# Tuning a minibinder against a bacterial ASCH domain

The target is an ASCH domain-containing protein from bacteria. Its binding site combines aromatic and proline-rich loops with charged side chains and exposed backbone.

Target sequence: MKCYPLEIYQAPLNAILTGLKKVEIRTNNSYESIAYDQLKKGDRIAFQVISGPPFVGLDVIKPDALTVEVTEVRHYPDPKALLEGEGMEVLSNLCETLEEGVELLYSFHEYKEMIPKHGIFAIAIKPLNNDSITA

The starting design is a three-helix minibinder of 63 residues: NEEDEKIAEELYELFEKLAESVSKKEFNKLIDEIEELIDKIEDKELREKMLIIYKRMKELMLQ

A model of the two together, with the target as the first chain:
Amino acid sequence: MKCYPLEIYQAPLNAILTGLKKVEIRTNNSYESIAYDQLKKGDRIAFQVISGPPFVGLDVIKPDALTVEVTEVRHYPDPKALLEGEGMEVLSNLCETLEEGVELLYSFHEYKEMIPKHGIFAIAIKPLNNDSITA
Amino acid sequence: NEEDEKIAEELYELFEKLAESVSKKEFNKLIDEIEELIDKIEDKELREKMLIIYKRMKELMLQ
């Protein structure tokens, strides 16, 4: 079992905590140390809440904000297959059509180049201990 | 150049607003404004830098 640190903004973290967001969508890239194609059930993700723009000027404001367990890693050949398998809610219902969702996923940094090489992953997650809201 | 520097300052302000956006309508309006400003940048290295930042923010905010 491995534990990987990842960055997140507060709003998506809140969606995880409330159960609205159950899946992370990722592909391999050149700037993160995690190889998503090696991620497996039982691994953990330790989210750090950031502020500011990525790559420049960002600040970690909550270094130990939430740890989640990876409950499944579903591998798809492309964004169309992912959205057909997962449903449009994995993009927070911001896209009305499948075509909009496909275009959005290809618009993320490096996705257009990396998806043909690695595919794209739907990473199912579950909060551990559910104590991010301190009693 | 001076105009590119002004655009970059506006973009950083819009990135901050994008990270704090709470509605679909505000988010989409900010997306449109950011894309328009990036297209106006003359210096290719600066334009590419802003595009990279923007595309990563979209990934982190939208999934």

All structures and binding outcomes here come from computation, and none has been measured. Each round mutates the working design, meaning the best one so far. Target residues are always identified as such, and all others belong to the binder.

## 1. What does R56W/L60V do?

R56W/L60V is predicted to diminish binding sharply and is dropped. In the starting design, Arg56 on helix 3 forms a salt bridge with target Glu32, hydrogen-bonds to target Tyr31 and lies against target Pro54 and Phe55. One turn along, Leu60 touches target Tyr9.

The variant cannot be placed reliably, so its contacts are unknown. A bulky tryptophan may fit poorly, but the shorter valine could also contribute.

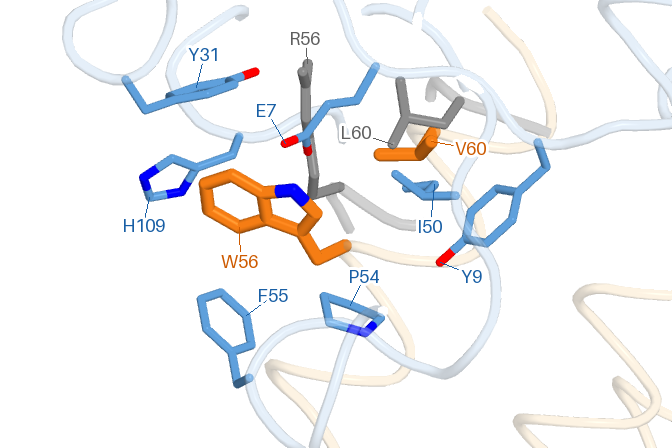
R56W/L60V near target Tyr9, Tyr31, Pro54 and Phe55, with old side chains in gray, new ones in orange and target residues in blue. Here and below, any dashes link polar atoms that lie close in one sampled model; a bond that most other predictions lack is treated as absent in the text.

## 2. Does I52T make a difference?

I52T leaves predicted binding about the same and is not kept. Ile52, on helix 3, rests against target Phe55 and His109, and threonine reaches both. The two side chains branch at the same carbon, which may let the smaller, more polar one stand in.

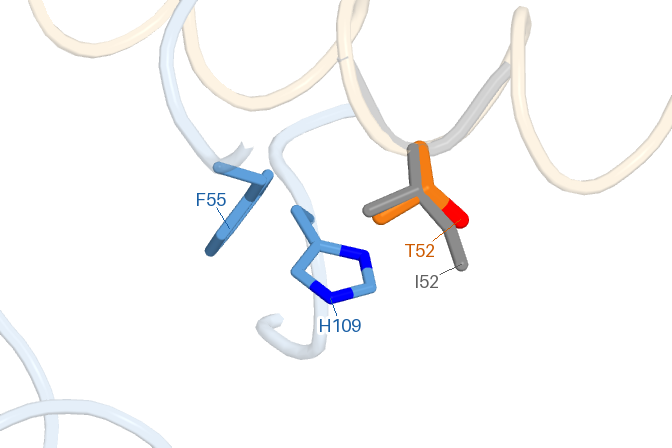
I52T beside target Phe55 and His109.

## 3. How does R56V fare?

R56V brings a predicted loss, so Arg56 stays. Valine still touches target Tyr31, Pro54 and Phe55, but cannot make the hydrogen bond to target Tyr31 or the salt bridge to target Glu32.

The mutation also removes a positive charge near target Arg26, which now pairs with the binder's Glu59. That apparently does not make up for arginine's polar bonds and the packing lost by its helix 3 neighbors.

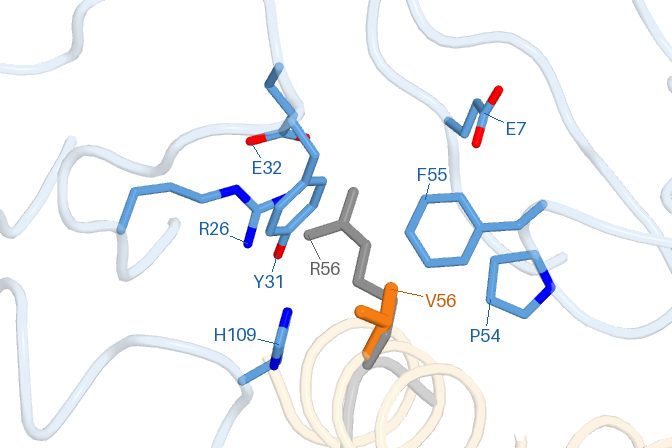
R56V among target Arg26, Tyr31, Glu32 and Phe55.

## 4. What happens with F15W/R56T?

F15W/R56T is predicted to diminish binding and is set aside. On helix 1, Trp15 meets target Pro53 just as Phe15 does. Thr56 keeps arginine's nonpolar contacts but lacks its bonds to target Tyr31 and Glu32.

Neither mutation is tested alone, though the resemblance to R56V suggests that a short side chain, even a polar one, cannot reach far enough to form those bonds.

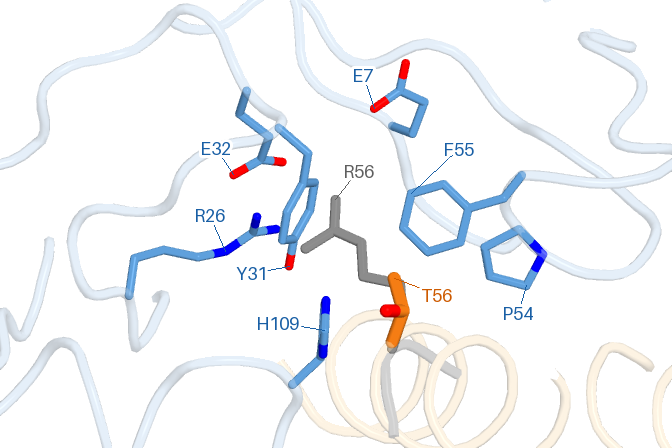
R56T with target Tyr31, Glu32, Pro54 and Phe55.

## 5. What comes of K55W?

With K55W, predicted binding is essentially unchanged, and the working design keeps its lysine. Lys55 on helix 3 lies along target Phe108 and His109, whereas tryptophan touches only the histidine. The binder's Leu62 also loses contact with target Phe108. The extra aromatic surface seems to find no new partner.

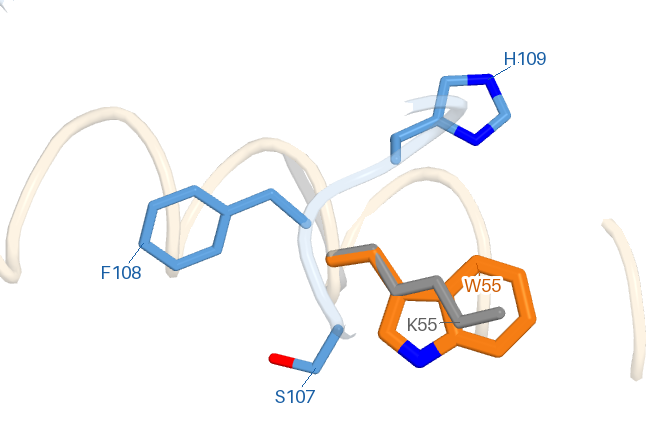
K55W next to target Ser107, Phe108 and His109.

## 6. How does E59F affect binding?

E59F gives a predicted loss and is discarded. Glu59, on helix 3, hydrogen-bonds to target Tyr31 and Tyr111. Phenylalanine sits against target Arg26, Phe108 and Tyr111 but makes neither bond, and the binder's Arg56 loses its own bond to target Tyr31.

Although this patch is aromatic, its tyrosine hydroxyls appear to favor a polar partner over another ring.

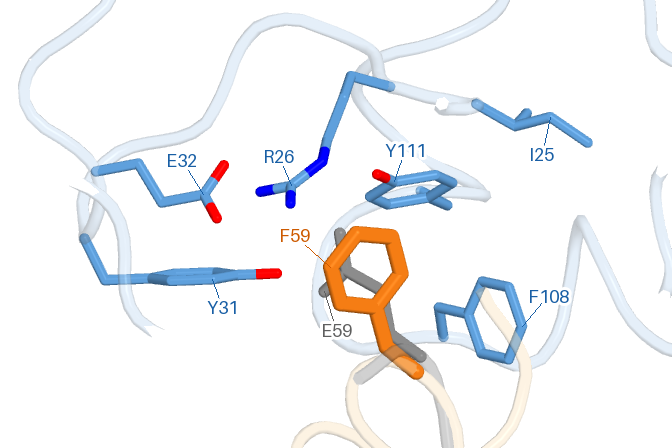
E59F among target Arg26, Tyr31, Phe108 and Tyr111.

## 7. What does Q63G change?

Q63G is predicted to boost binding greatly and enters the working design. At the binder's C-terminus, Gln63 uses its side chain to hydrogen-bond to the backbone of target Ile25. Glycine bonds to it directly, backbone to backbone, and retains the bond to target Lys21.

Elsewhere, Glu59 gains a salt bridge with target Arg26, and Met61 reaches target Pro12. Removing the side chain plausibly lets the end of the binder settle closer to the target's strand.

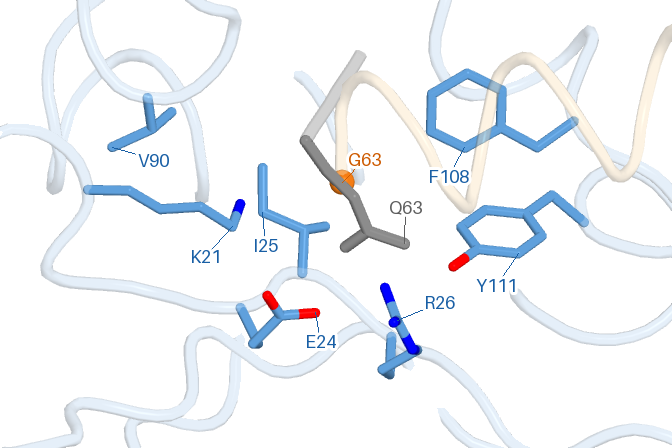
Q63G near target Lys21, Ile25 and Arg26.

## 8. Where does A19E/I31M lead?

A19E/I31M yields a predicted gain, and both mutations are carried forward. Ala19 on helix 1 touches only target Tyr9. Glutamate keeps that contact and adds hydrogen bonds to target Ser51 and the backbone of target Gly52.

On helix 2, Ile31 has no steady partner, but the longer Met31 reaches target Leu94, as Asn28 now does too. Some packing against target Pro54 and Pro12 is lost. The benefit could come from either mutation or both.

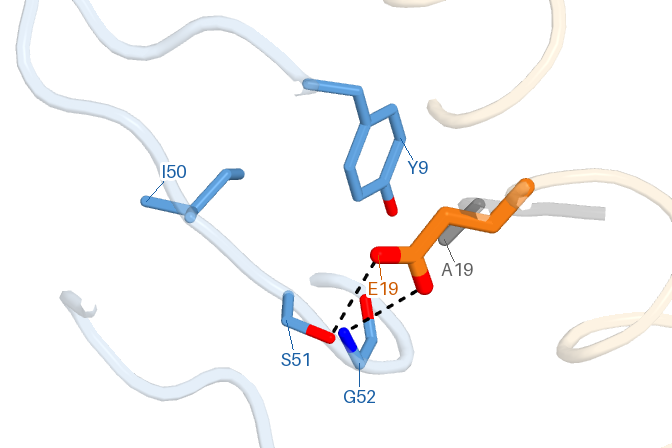
A19E beside target Tyr9, Ser51 and Gly52.

## 9. What is the effect of N28K/E59Q?

Predicted binding holds about level with N28K/E59Q, so the pair is not adopted. Like asparagine, Lys28 touches target Leu94, and it adds a hydrogen bond to that residue's backbone and a salt bridge with target Glu100.

Gln59, however, gives up the salt bridge to target Arg26 and the hydrogen bonds to target Tyr31 and Tyr111. A benefit at one position may be cancelling a cost at the other.

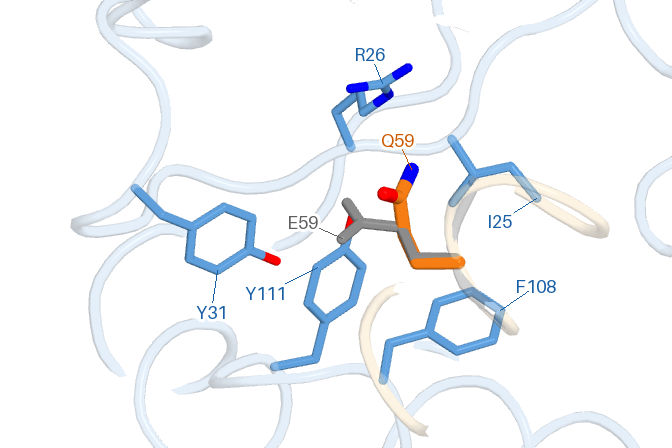
E59Q with target Arg26, Tyr31 and Tyr111.

## 10. How does E19S/N28W turn out?

E19S/N28W produces a large predicted loss and is rejected. Ser19 still bonds to the backbone of target Gly52 but lacks glutamate's bond to target Ser51. Trp28 meets target Leu94, as asparagine does, while Arg56 loses its hydrogen bond to target Tyr31.

The missing bonds may matter, as may tryptophan's bulk, but this round cannot separate them.

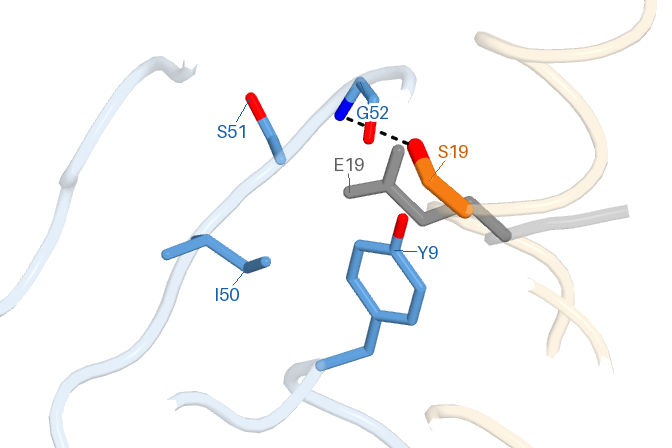
E19S near target Tyr9, Ser51 and Gly52.

## 11. What follows from E59V/M61F?

E59V/M61F is predicted to diminish binding severely, leaving the working design as it is. No trustworthy bound arrangement emerges, so only the old contacts offer guidance.

Valine cannot reproduce the polar bonds from Glu59 to target Arg26, Tyr31 and Tyr111. Near the end of helix 3, a rigid phenylalanine might also fit less well against target Tyr9 than the flexible Met61.

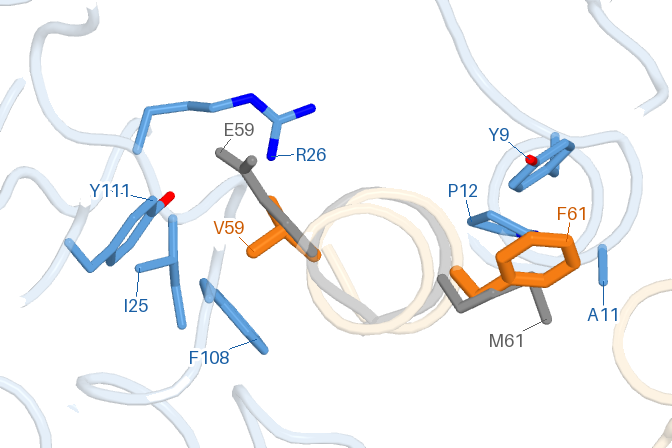
E59V/M61F laid onto the earlier design's pose, near target Tyr9, Pro12, Arg26 and Tyr111.

## 12. Does N28D shift binding?

N28D results in a predicted loss and is not retained. Asn28 leans on target Leu94, which the similarly sized aspartate only grazes. A negative charge may be unwelcome beside this hydrophobic residue, especially with target Glu100 in the vicinity, although no direct repulsion appears in the model.

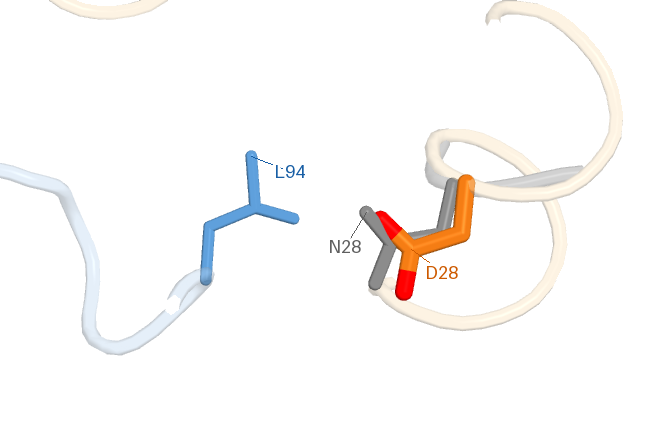
N28D beside target Leu94.

## 13. What does K49Q/I52N do?

K49Q/I52N is predicted to diminish binding, and neither helix 3 mutation is kept. Gln49 makes fuller contact with target Val56 than lysine does. Asn52 holds on to target His109 but loses target Phe55, and Glu59 loses its salt bridge to target Arg26.

Threonine keeps the contact with target Phe55 in round 2 and is tolerated, so that contact may matter, though the asparagine is not tested alone.

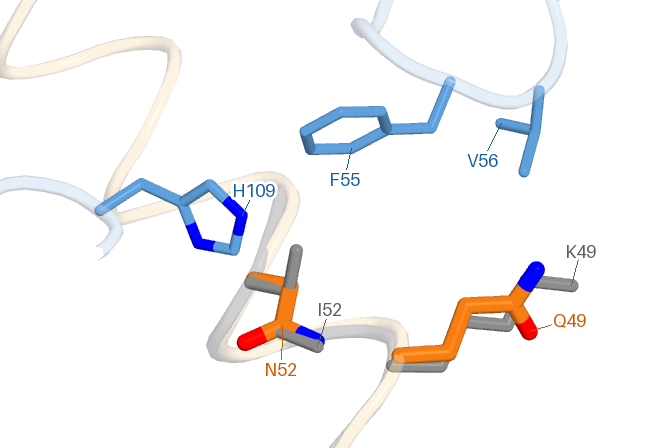
K49Q/I52N with target Phe55, Val56 and His109.

## 14. How does E19D/K55R fare?

E19D/K55R causes a large predicted loss and is dropped. Asp19, one carbon shorter than glutamate, still touches target Tyr9 but no longer bonds to target Ser51 or Gly52. Arg55 stays against target Phe108 and His109 while losing lysine's contact with target Ser107.

Both mutations preserve charge, which points to reach and shape as the likely issue. Position 19 is a reasonable suspect, since round 10 also shortens it, but each round includes a second change.

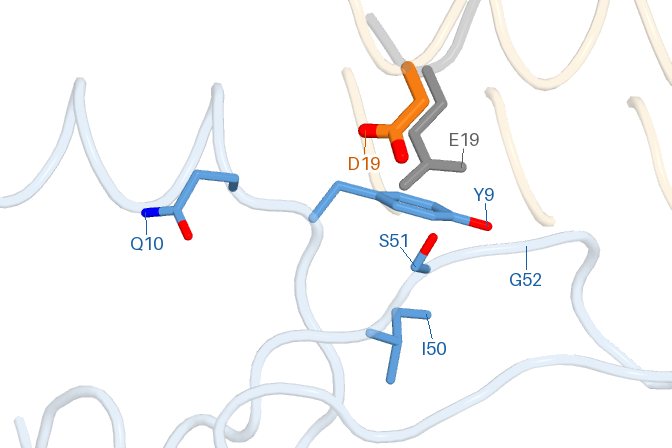
E19D next to target Tyr9, Ser51 and Gly52.

## 15. What happens with E33K?

E33K makes no appreciable difference to predicted binding and is left out. Neither glutamate nor lysine at this helix 2 position has a lasting contact with the target, which probably explains why even a charge reversal is tolerated.

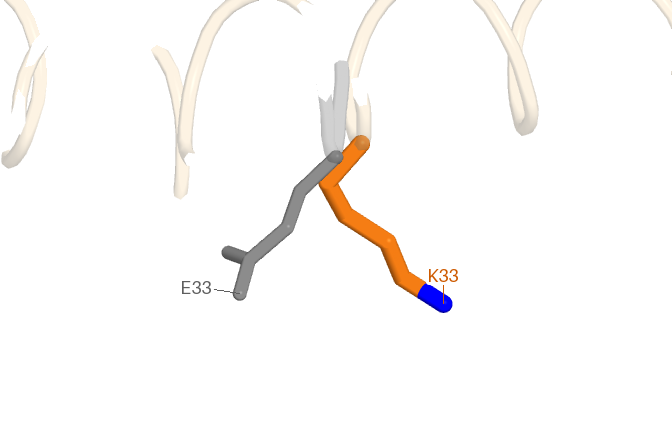
E33K, with no target residue close enough to draw.

## 16. What comes of N28K/K40E?

N28K/K40E is predicted to boost binding, and both mutations join the working design. Lys28 keeps the contact with target Leu94 and again hydrogen-bonds to its backbone, this time without the salt bridge to target Glu100. Position 40, also on helix 2, has no steady target partner before or after.

Lys28 is the likelier contributor, and unlike in round 9, Glu59 is intact. An indirect effect of Glu40 remains possible.

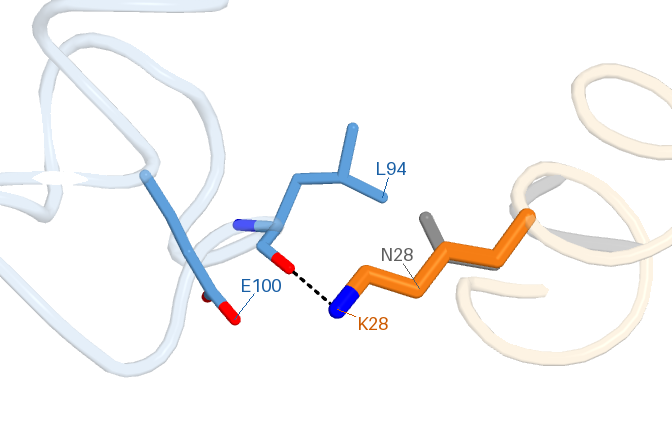
N28K near target Leu94 and Glu100.

## 17. How does L62F affect binding?

L62F leads to a predicted loss, so leucine stays. At the end of helix 3, Leu62 nestles against target Leu94 and Leu104, while phenylalanine touches only the former. The flat ring seems a poorer fit than the branched chain, and a new salt bridge between Lys24 and target Glu96 apparently does not compensate.

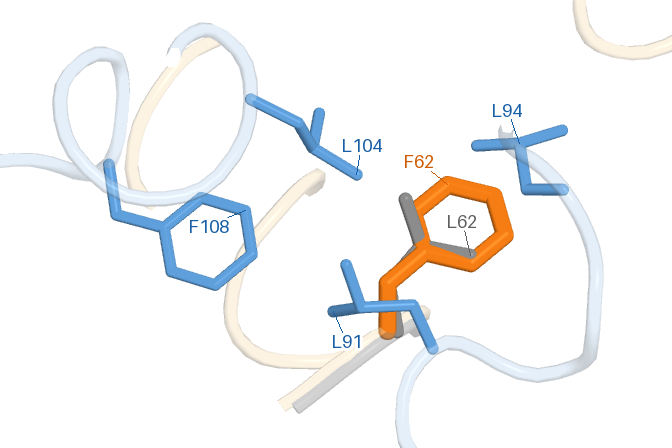
L62F among target Leu91, Leu94, Leu104 and Phe108.

## 18. Where does D39N/E59G lead?

D39N/E59G is predicted to diminish binding sharply and is discarded. Position 39 on helix 2 makes no persistent target contact in either form. Gly59 merely brushes target Phe108, with the bonds to target Arg26, Tyr31 and Tyr111 all gone.

That makes E59G the more probable cause. Glycine also tends to destabilize a helix, a cost it largely avoids at the chain's end.

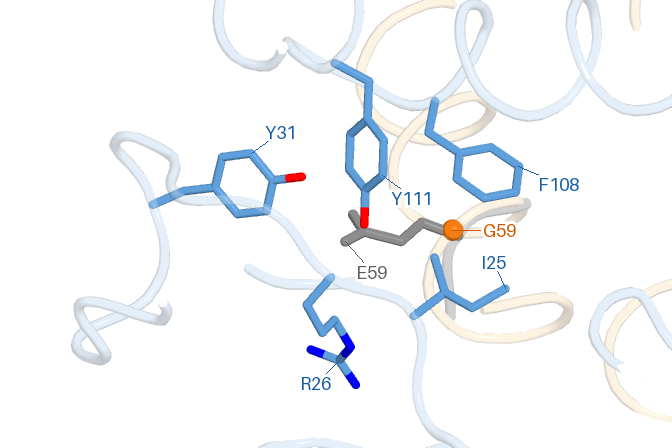
E59G with target Arg26, Tyr31, Phe108 and Tyr111.

## 19. What does V22D/K49I change?

V22D/K49I leaves predicted binding roughly where it is, and neither mutation is adopted. Loop position 22 has no steady target contact as valine or aspartate. Lys49 only skims target Val56, so the loss of that contact with isoleucine probably costs little.

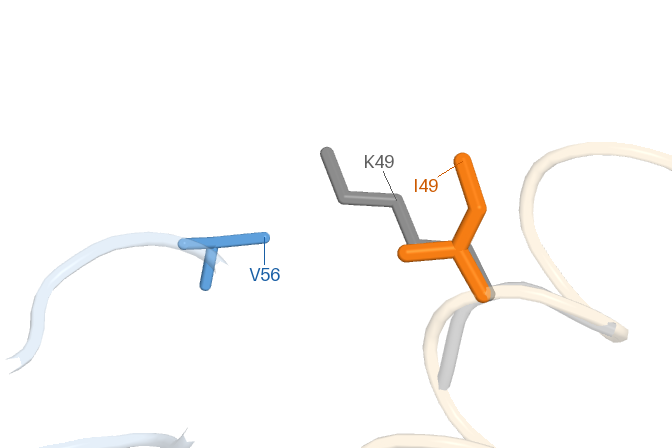
K49I beside target Val56.

## The resulting design

The best design comes from round 16 and carries A19E/N28K/I31M/K40E/Q63G. It shows a large predicted gain over the start, and its interface is modelled with confidence.

Final sequence: NEEDEKIAEELYELFEKLEESVSKKEFKKLMDEIEELIDEIEDKELREKMLIIYKRMKELMLG

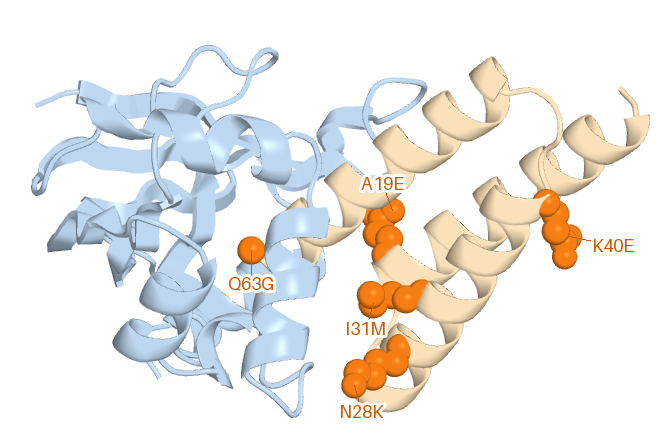
The whole final complex, with the target in pale blue, the binder in pale orange and side chains that differ from the start as orange spheres.

## What this target wants from a binder

The predictions favor an interface built on helix 3, with two charged residues at its center. Arg56 engages target Tyr31 and Glu32, while Glu59 engages target Arg26, Tyr31 and Tyr111. Hydrophobic side chains surround them: Ile52, Ile53 and Met57 cover the target loop from Pro53 to Val56, Leu60 and Met61 meet target Tyr9, and Leu62 fits against target Leu94 and Leu104. The clearest predicted gain from a single mutation comes from glycine at position 63, whose backbone pairs with target Ile25.

On the flanking helices, the predictions favor long, flexible side chains: Glu19 reaching target Ser51 and Gly52, and Lys28 and Met31 reaching target Leu94. Each enters as part of a pair, so its individual value is less certain.

The predictions argue against short side chains at 56, nonpolar ones at 59, aspartate at 28 and phenylalanine at 62. Paired mutations also cast doubt on shortening Glu19, or on placing asparagine at 52 or glycine at 59. Even a swap that preserves charge or hydrophobicity needs the length and shape to meet its partner on the target.